Mutating an antibody Fv against an FeS cluster biogenesis domain-containing protein

The antibody covered a patch of the target made of one face of a helix, the strands beside it and a loop carrying acidic and aromatic side chains. All structures and outcomes described here were computed, and none was checked by experiment.

Target sequence: MKCKITRNAAKVLKRELDKEENKDKKLRVLVTHAHGDHAHYGLDLDTPKENDVIVTTDKEIDVILEAGQPFLDGVKIDYLYFPEEGFVITNPSQGNHGDH

Starting heavy and light variable domains: VH: EVQLQESGPSLVKPSQTLSLTCSVTGDSVTSHIWSWIRKFPGNKLEYMGYILYQGWTIYHPSLKSRISITRDTSKNQYYLQLNSVTTEDTATYYCASRSGDVWGAGTTVTVSS VL: DIVLTQSPATLSVTPGDSVSLSCRASQSISNLLHWYQQKSHESPRLLIKYATQSLSGIPSRFSGSGSGTDFTLSINSVETEDFGMYFCQQGEDLDWTFGGGTKLEIK

Modelled complex:
């Protein structure tokens, strides 16, 4: 499974992940809702479970993805400042260009 | 219309924890990114930190060992805690939206024996 | 931290004068520079965002210019309600910082 984190998203994520209370946690991307060929995504901090794959990104951030969930393979995590500030999670490989 | 109001003590003793509340009306506390800013005597402004949509926080590095920003969605409030205060923490404290469009009126906190 | 240096520290002017307030960044911040006004006993008020973009309701006598490291807030024909503190703020880094301020006061 593959996952991409942009430079802007990595800067924000590291500020939370580097906290002492999160030293044993990794970033999780999860599907909150799926409809047809579209998915809505969430971010959480969690520990790996038995059915998880850990993907190490080129931003030195490990990401937990549930194995066998096709909406998670190829997810991209970005952080945008315009038009509204926040995380934007998309899956370009699934034709999904992002829900906020 | 979004409105912000700070509340908390006006006097805190050195080594204690400063605790402030920002009450949010006109929108949900989870619908925006919110900041704490302070203004020192001498008119210097400092961003202390902010809380993201997920409840995650970004703190100014000079404060990260002493600061905590949290929120309570049921009360529609977010909070500042600043531990181990000294007289150097005497300031007017503001809650504000991250964008700077909306500010509370500010609350003056004196740290003194 | 990105340091913002505002000059002059104090501007003493007569109403009707036109003035320019300077903000210089310690490194390039592109156009991620914002201007605030703070009058006595009031909260800061955002005037200009992204170096040049006035917020709704801001009098047209206020304008911003510059990019990179050198930025200017211009007030064309100062009015009596304009006296107070002016701060620049950078948004390039996650650790946002303010300049030291310029006090605009009556001569």
């Amino acid at each position: 499974m593959k996952c991409k984190i942009t430079r802007n998203a990595a800067k924000v994520l590291k500020r939370e992940l580097d906290k002492e209370e999160n030293k044993d946690k990794k970033l999780r991307v999860l599907v909150t809702h799926a409809h047809g060929d579209h998915a809505h995504y969430g971010l959480d901090l969690d520990t790996p479970k038995e059915n998880d794959v850990i993907v190490t990104t080129d931003k030195e951030i490990d990401v937990i993805l549930e194995a066998g969930q096709p909406f998670l393979d190829g997810v991209k995590i970005d952080y945008l400042y315009f038009p509204e500030e926040g995380f934007v999670i998309t899956n370009p490989s699934q034709g999904n260009h992002g829900d906020h | 219309e979004v409105q912000l109001q700070e509340s908390g003590p006006s006097l805190v003793k050195p080594s204690q924890t400063l605790s402030l509340t920002c009450s949010v009306t006109g929108d949900s506390v989870t619908s925006h990114i919110w900041s704490w800013i302070r203004k020192f005597p001498g008119n210097k402004l400092e961003y202390m930190g902010y809380i993201l949509y997920q409840g995650w926080t970004i703190y100014h590095p000079s404060l990260k060992s002493r600061i905590s920003i949290t929120r309570d969605t049921s009360k529609n409030q977010y909070y500042l805690q600043l531990n181990s205060v000294t007289t150097e923490d005497t300031a007017t404290y503001y809650c504000a939206s991250r964008s700077g469009d909306v500010w509370g009126a500010g609350t003056t906190v004196t740290v003194s024996s | 931290d990105i340091v913002l240096t505002q000059s002059p520290a104090t501007l003493s002017v007569t109403p009707g004068d036109s003035v320019s307030l300077s903000c210089r960044a310690s490194q390039s911040i592109s156009n991620l520079l914002h201007w605030y006004q703070q009058k006595s006993h009031e909260s800061p008020r955002l005037l200009i965002k992204y170096a040049t973009q006035s917020l709704s309701g801001i009098p047209s006598r206020f304008s911003g210019s510059g990019s990179g490291t050198d930025f200017t807030l211009s007030i064309n024909s100062v009015e009596t309600e304009d006296f107070g503190m002016y701060f620049c703020q950078q948004g390039e880094d996650l650790d946002w910082t303010f300049g030291g301020g310029t006090k605009l006061e009556i001569k």

Residues are numbered sequentially along each chain, rather than by an antibody scheme. Antibody residues are marked heavy or light.

At the start, heavy W56 in CDR-H2 lay against target L13, E16, L43, D44, L45 and F87, and heavy T57 hydrogen-bonded to target E16 and K19. Salt bridges joined heavy R98 to target E85 and light D95 to target R15. Each trial was compared with the parent sequence, the best design up to that point.

Trial 1 made the mutation heavy L52W in CDR-H2, and predicted binding was greatly reduced. The leucine had only grazed target V12, Y79 and F87. The tryptophan pressed against V12 and Y79 and hydrogen-bonded to Y79, but heavy Q54 lost its contact with target F87. The large ring may have displaced its neighbours.

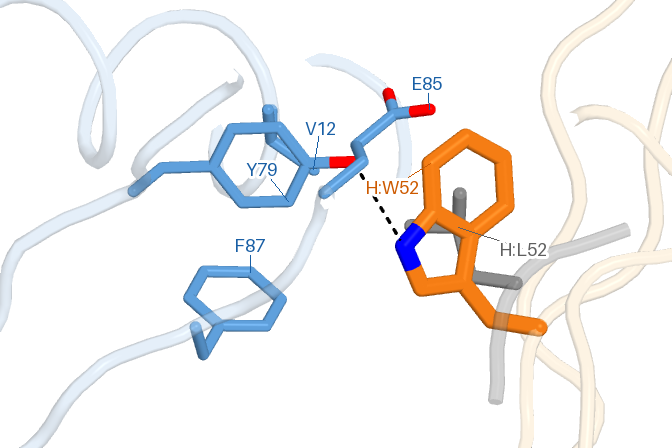
Heavy L52W near target V12, Y79, E85 and F87, with the old side chain in gray, the new one in orange and target residues in blue. Each close-up shows one of several predicted models, with close polar atoms joined by dashes; the discussion ignores those that don't recur across predictions.

Trial 2 combined light T52S in CDR-L2 with light D93G in CDR-L3, and the pair underperformed in silico. Light position 52 stayed clear of the target. Light G93 brushed target Y81, where the aspartate had made no lasting contact, and light L94 also reached Y81. Glycine may have loosened the loop, but the mutations were not tested separately.

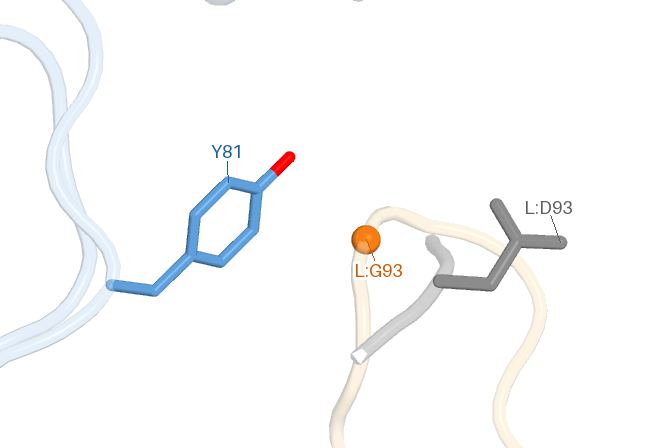
Light D93G near target Y81, with the old binder overlaid on the new pose.

In trial 3, heavy Y59R in CDR-H2 left predicted binding essentially unchanged. The hydrogen bond to target R15 came from the backbone, so it survived the swap. The arginine brought a positive charge close to target K19, at no evident cost.

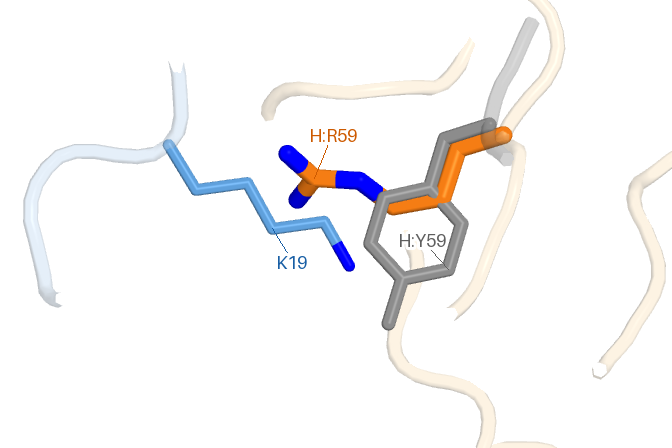
Heavy Y59R beside target K19.

Trial 4 introduced heavy Y53V, also in CDR-H2, and came out ahead in the prediction. The tyrosine had hydrogen-bonded to the backbone of target E85 and rested on target G86, whereas the valine made no persistent contact. These losses do not explain the gain, though a smaller side chain may have let the loop settle better. This variant became the parent sequence.

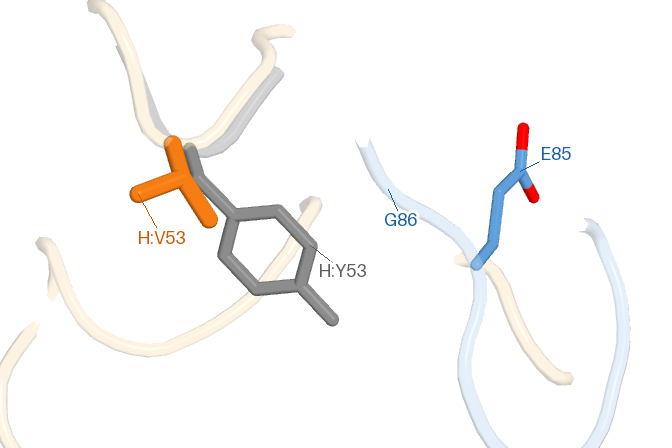
Heavy Y53V beside target E85 and G86.

For light L94F in CDR-L3, trial 5, the predicted effect was strongly negative. The leucine had nestled against K11, V12 and R15 of the target helix. The phenylalanine kept V12, reached target Y79 and Y81, and hydrogen-bonded to R15 through its backbone. Light L32, Y50 and D93 also gained contacts, with target Y81, F82 and K11 respectively. The ring apparently shifted the light chain into a less favorable fit, despite touching more of the target.

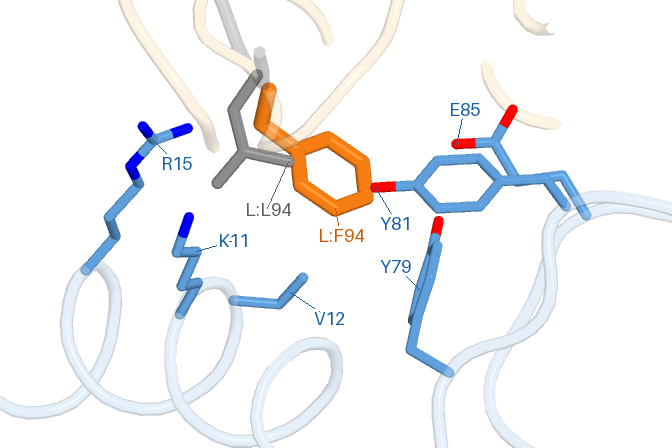
Light L94F among target K11, V12, R15, Y79, Y81 and E85.

Trial 6 paired heavy L52Y with heavy R98L in CDR-H3 and fell far behind in the prediction. The complex could not be modelled reliably, so its contacts are unknown. Leucine cannot replace the arginine's salt bridge to target E85, and tyrosine added bulk near target V12, Y79 and F87, where tryptophan had fared poorly. Either could have been responsible.

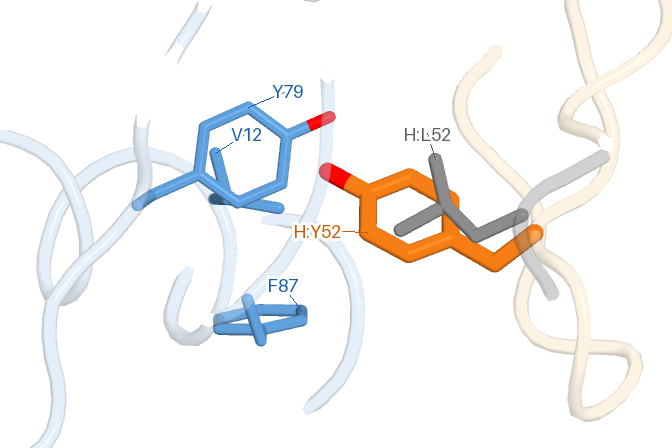
Heavy L52Y near target V12, Y79 and F87, with the variant overlaid on the earlier design's pose.

With heavy I58D in CDR-H2 and heavy R98N, trial 7, predicted binding was sharply reduced. Again no dependable arrangement emerged. The isoleucine had leaned on target R15, and an aspartate might in principle pair with that residue. Asparagine, however, is too short and lacks the charge to mimic arginine at target E85. The share of each mutation remained unresolved.

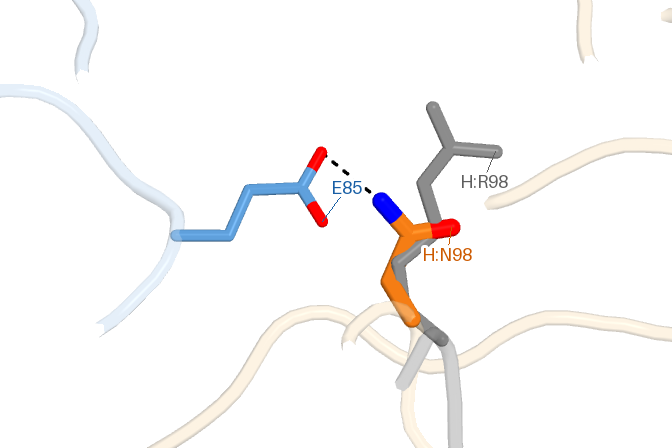
Heavy R98N beside target E85.

Trial 8 tested heavy H32R in CDR-H1, and the predicted effect was neutral. In the parent sequence the histidine hydrogen-bonded to target E84. The arginine formed no stable contact despite its complementary charge, which suggests that this bond contributed little.

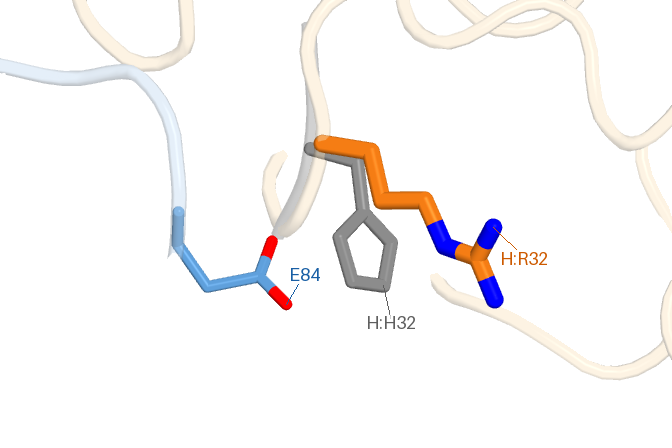
Heavy H32R near target E84.

In trial 9, heavy H32N together with light E92M in CDR-L3 underperformed in silico. The antibody adopted a different pose. Heavy position 32 exchanged its bond to target E84 for a faint touch on target K49, and light position 92, previously out of contact, met target V31. These contacts belonged to another placement, and neither mutation could be singled out as the cause.

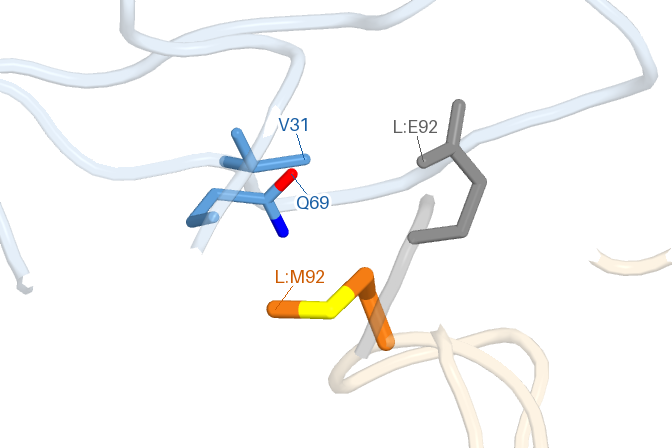
Light E92M near target V31 and Q69, with the old binder overlaid on the new pose.

Heavy R98K, in trial 10, came out level with the parent sequence in the prediction. Like arginine, lysine lay along target E85 and formed a salt bridge with it. A long, positively charged side chain seemed sufficient here.

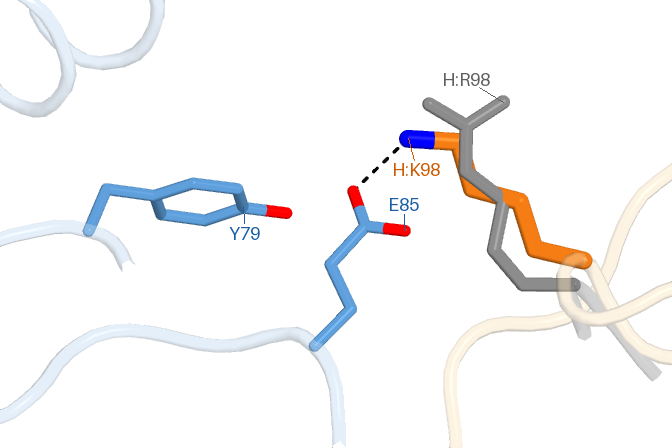
Heavy R98K near target Y79 and E85.

Trial 11 brought together heavy I58L and light L32Y in CDR-L1, with no appreciable change in predicted binding. Heavy L58 rested on target R15 as the similarly sized isoleucine had, and light position 32 made no sustained contact before or after.

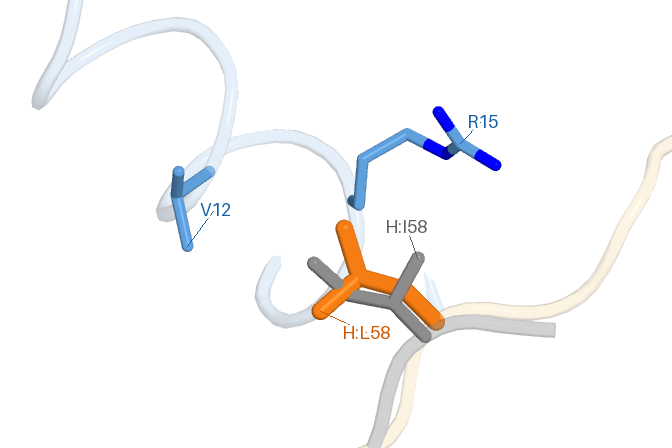
Heavy I58L near target V12 and R15.

Trial 12 made the mutation heavy R98Y, which underperformed badly in silico. The antibody could no longer be placed with confidence. Since this was the only change, it tied the loss to heavy position 98, probably because a neutral ring cannot form the salt bridge with target E85.

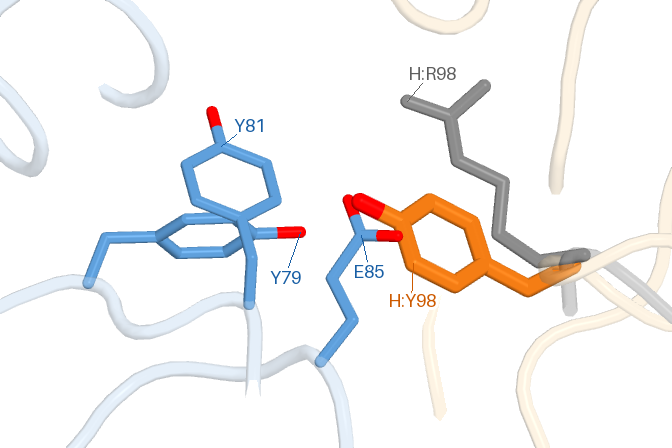
Heavy R98Y near target Y79, Y81 and E85, with the variant overlaid on the earlier design's pose.

Trial 13 combined heavy Y50T and heavy Y59L, both in CDR-H2, and predicted binding was improved. Heavy position 50 had no regular contact in either form. Heavy L59 kept the backbone hydrogen bond to target R15, while heavy I58 lost its contact with that residue. The contacts do not account for the gain, and neither mutation was tried alone. Both were carried into the new parent sequence.

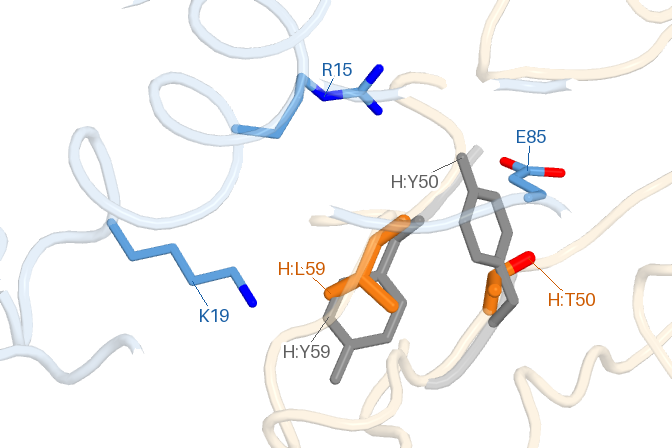
Heavy Y59L and heavy Y50T, with target R15, K19 and E85.

Trial 14 applied heavy R98Y to this new parent sequence, and the predicted effect was strongly negative. As before, the arginine's pairing with target E85 gave way to an uncertain model, so the CDR-H2 changes had evidently not made the charge dispensable.

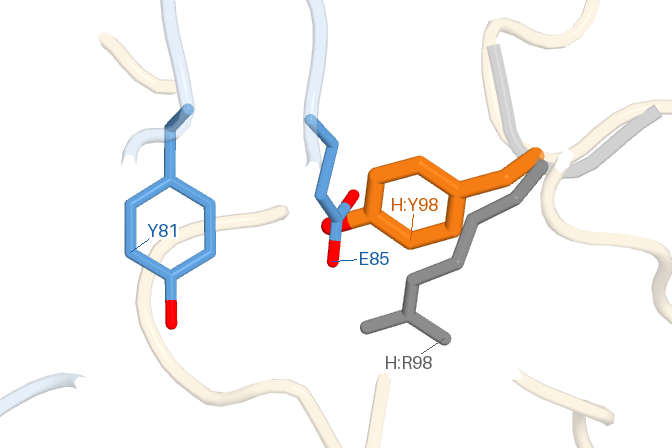
Heavy R98Y near target Y81 and E85, with the variant overlaid on the earlier design's pose.

In trial 15, heavy I33N in CDR-H1 left predicted binding about the same. The isoleucine had lain against target E85, and the asparagine hydrogen-bonded to that residue's backbone instead, apparently an even trade. The mutation was not kept.

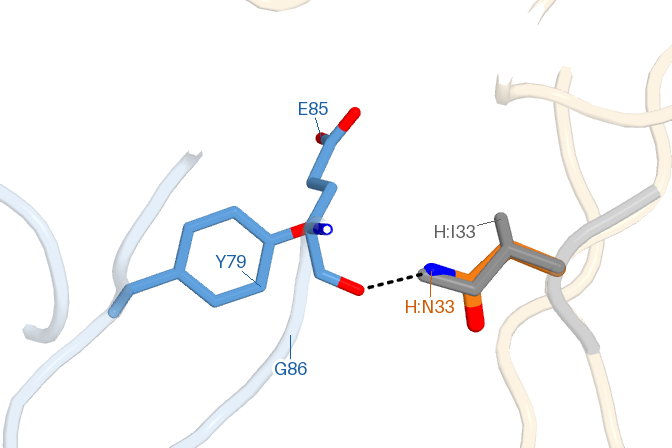
Heavy I33N near target Y79, E85 and G86.

The best design was that of trial 13, carrying heavy Y50T, Y53V and Y59L. It came out far ahead of the start in the prediction, with a confidently modelled interface.

Final sequences: VH: EVQLQESGPSLVKPSQTLSLTCSVTGDSVTSHIWSWIRKFPGNKLEYMGTILVQGWTILHPSLKSRISITRDTSKNQYYLQLNSVTTEDTATYYCASRSGDVWGAGTTVTVSS VL: DIVLTQSPATLSVTPGDSVSLSCRASQSISNLLHWYQQKSHESPRLLIKYATQSLSGIPSRFSGSGSGTDFTLSINSVETEDFGMYFCQQGEDLDWTFGGGTKLEIK

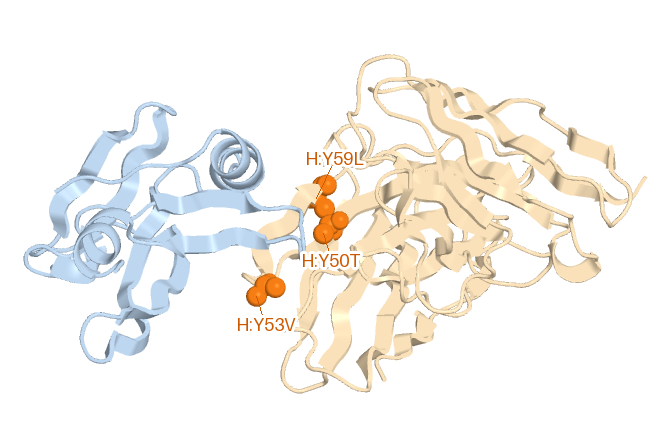
The whole final complex, with the target in pale blue, the binder in pale orange and side chains that differ from the start as orange spheres.

For this target, the predictions favor a long positive side chain, arginine or lysine, at heavy position 98 facing target E85. Every variant without one fared far worse. They also favor leucine over larger aromatic rings at heavy position 52 and at light position 94, which sat on target K11 and V12.

The final model retained heavy W56 on the largely hydrophobic patch around target L13, L43, L45 and F87, heavy Q54 on target F87, heavy T57 bonded to target E16 and K19, and light D95 paired with target R15. Light Y50 additionally met target Y81 and F82. None of these antibody residues was mutated, so their importance is inferred from contacts alone.

Heavy positions 33 and 59 accepted quite different side chains, the latter probably because it bonded through its backbone. Elsewhere in CDR-H2 the predictions favor less bulk, with valine at heavy 53 and threonine at heavy 50, the latter tested only alongside leucine at heavy 59. They argue against removing the charge opposite target E85, and against enlarging side chains near target V12 merely to add contacts.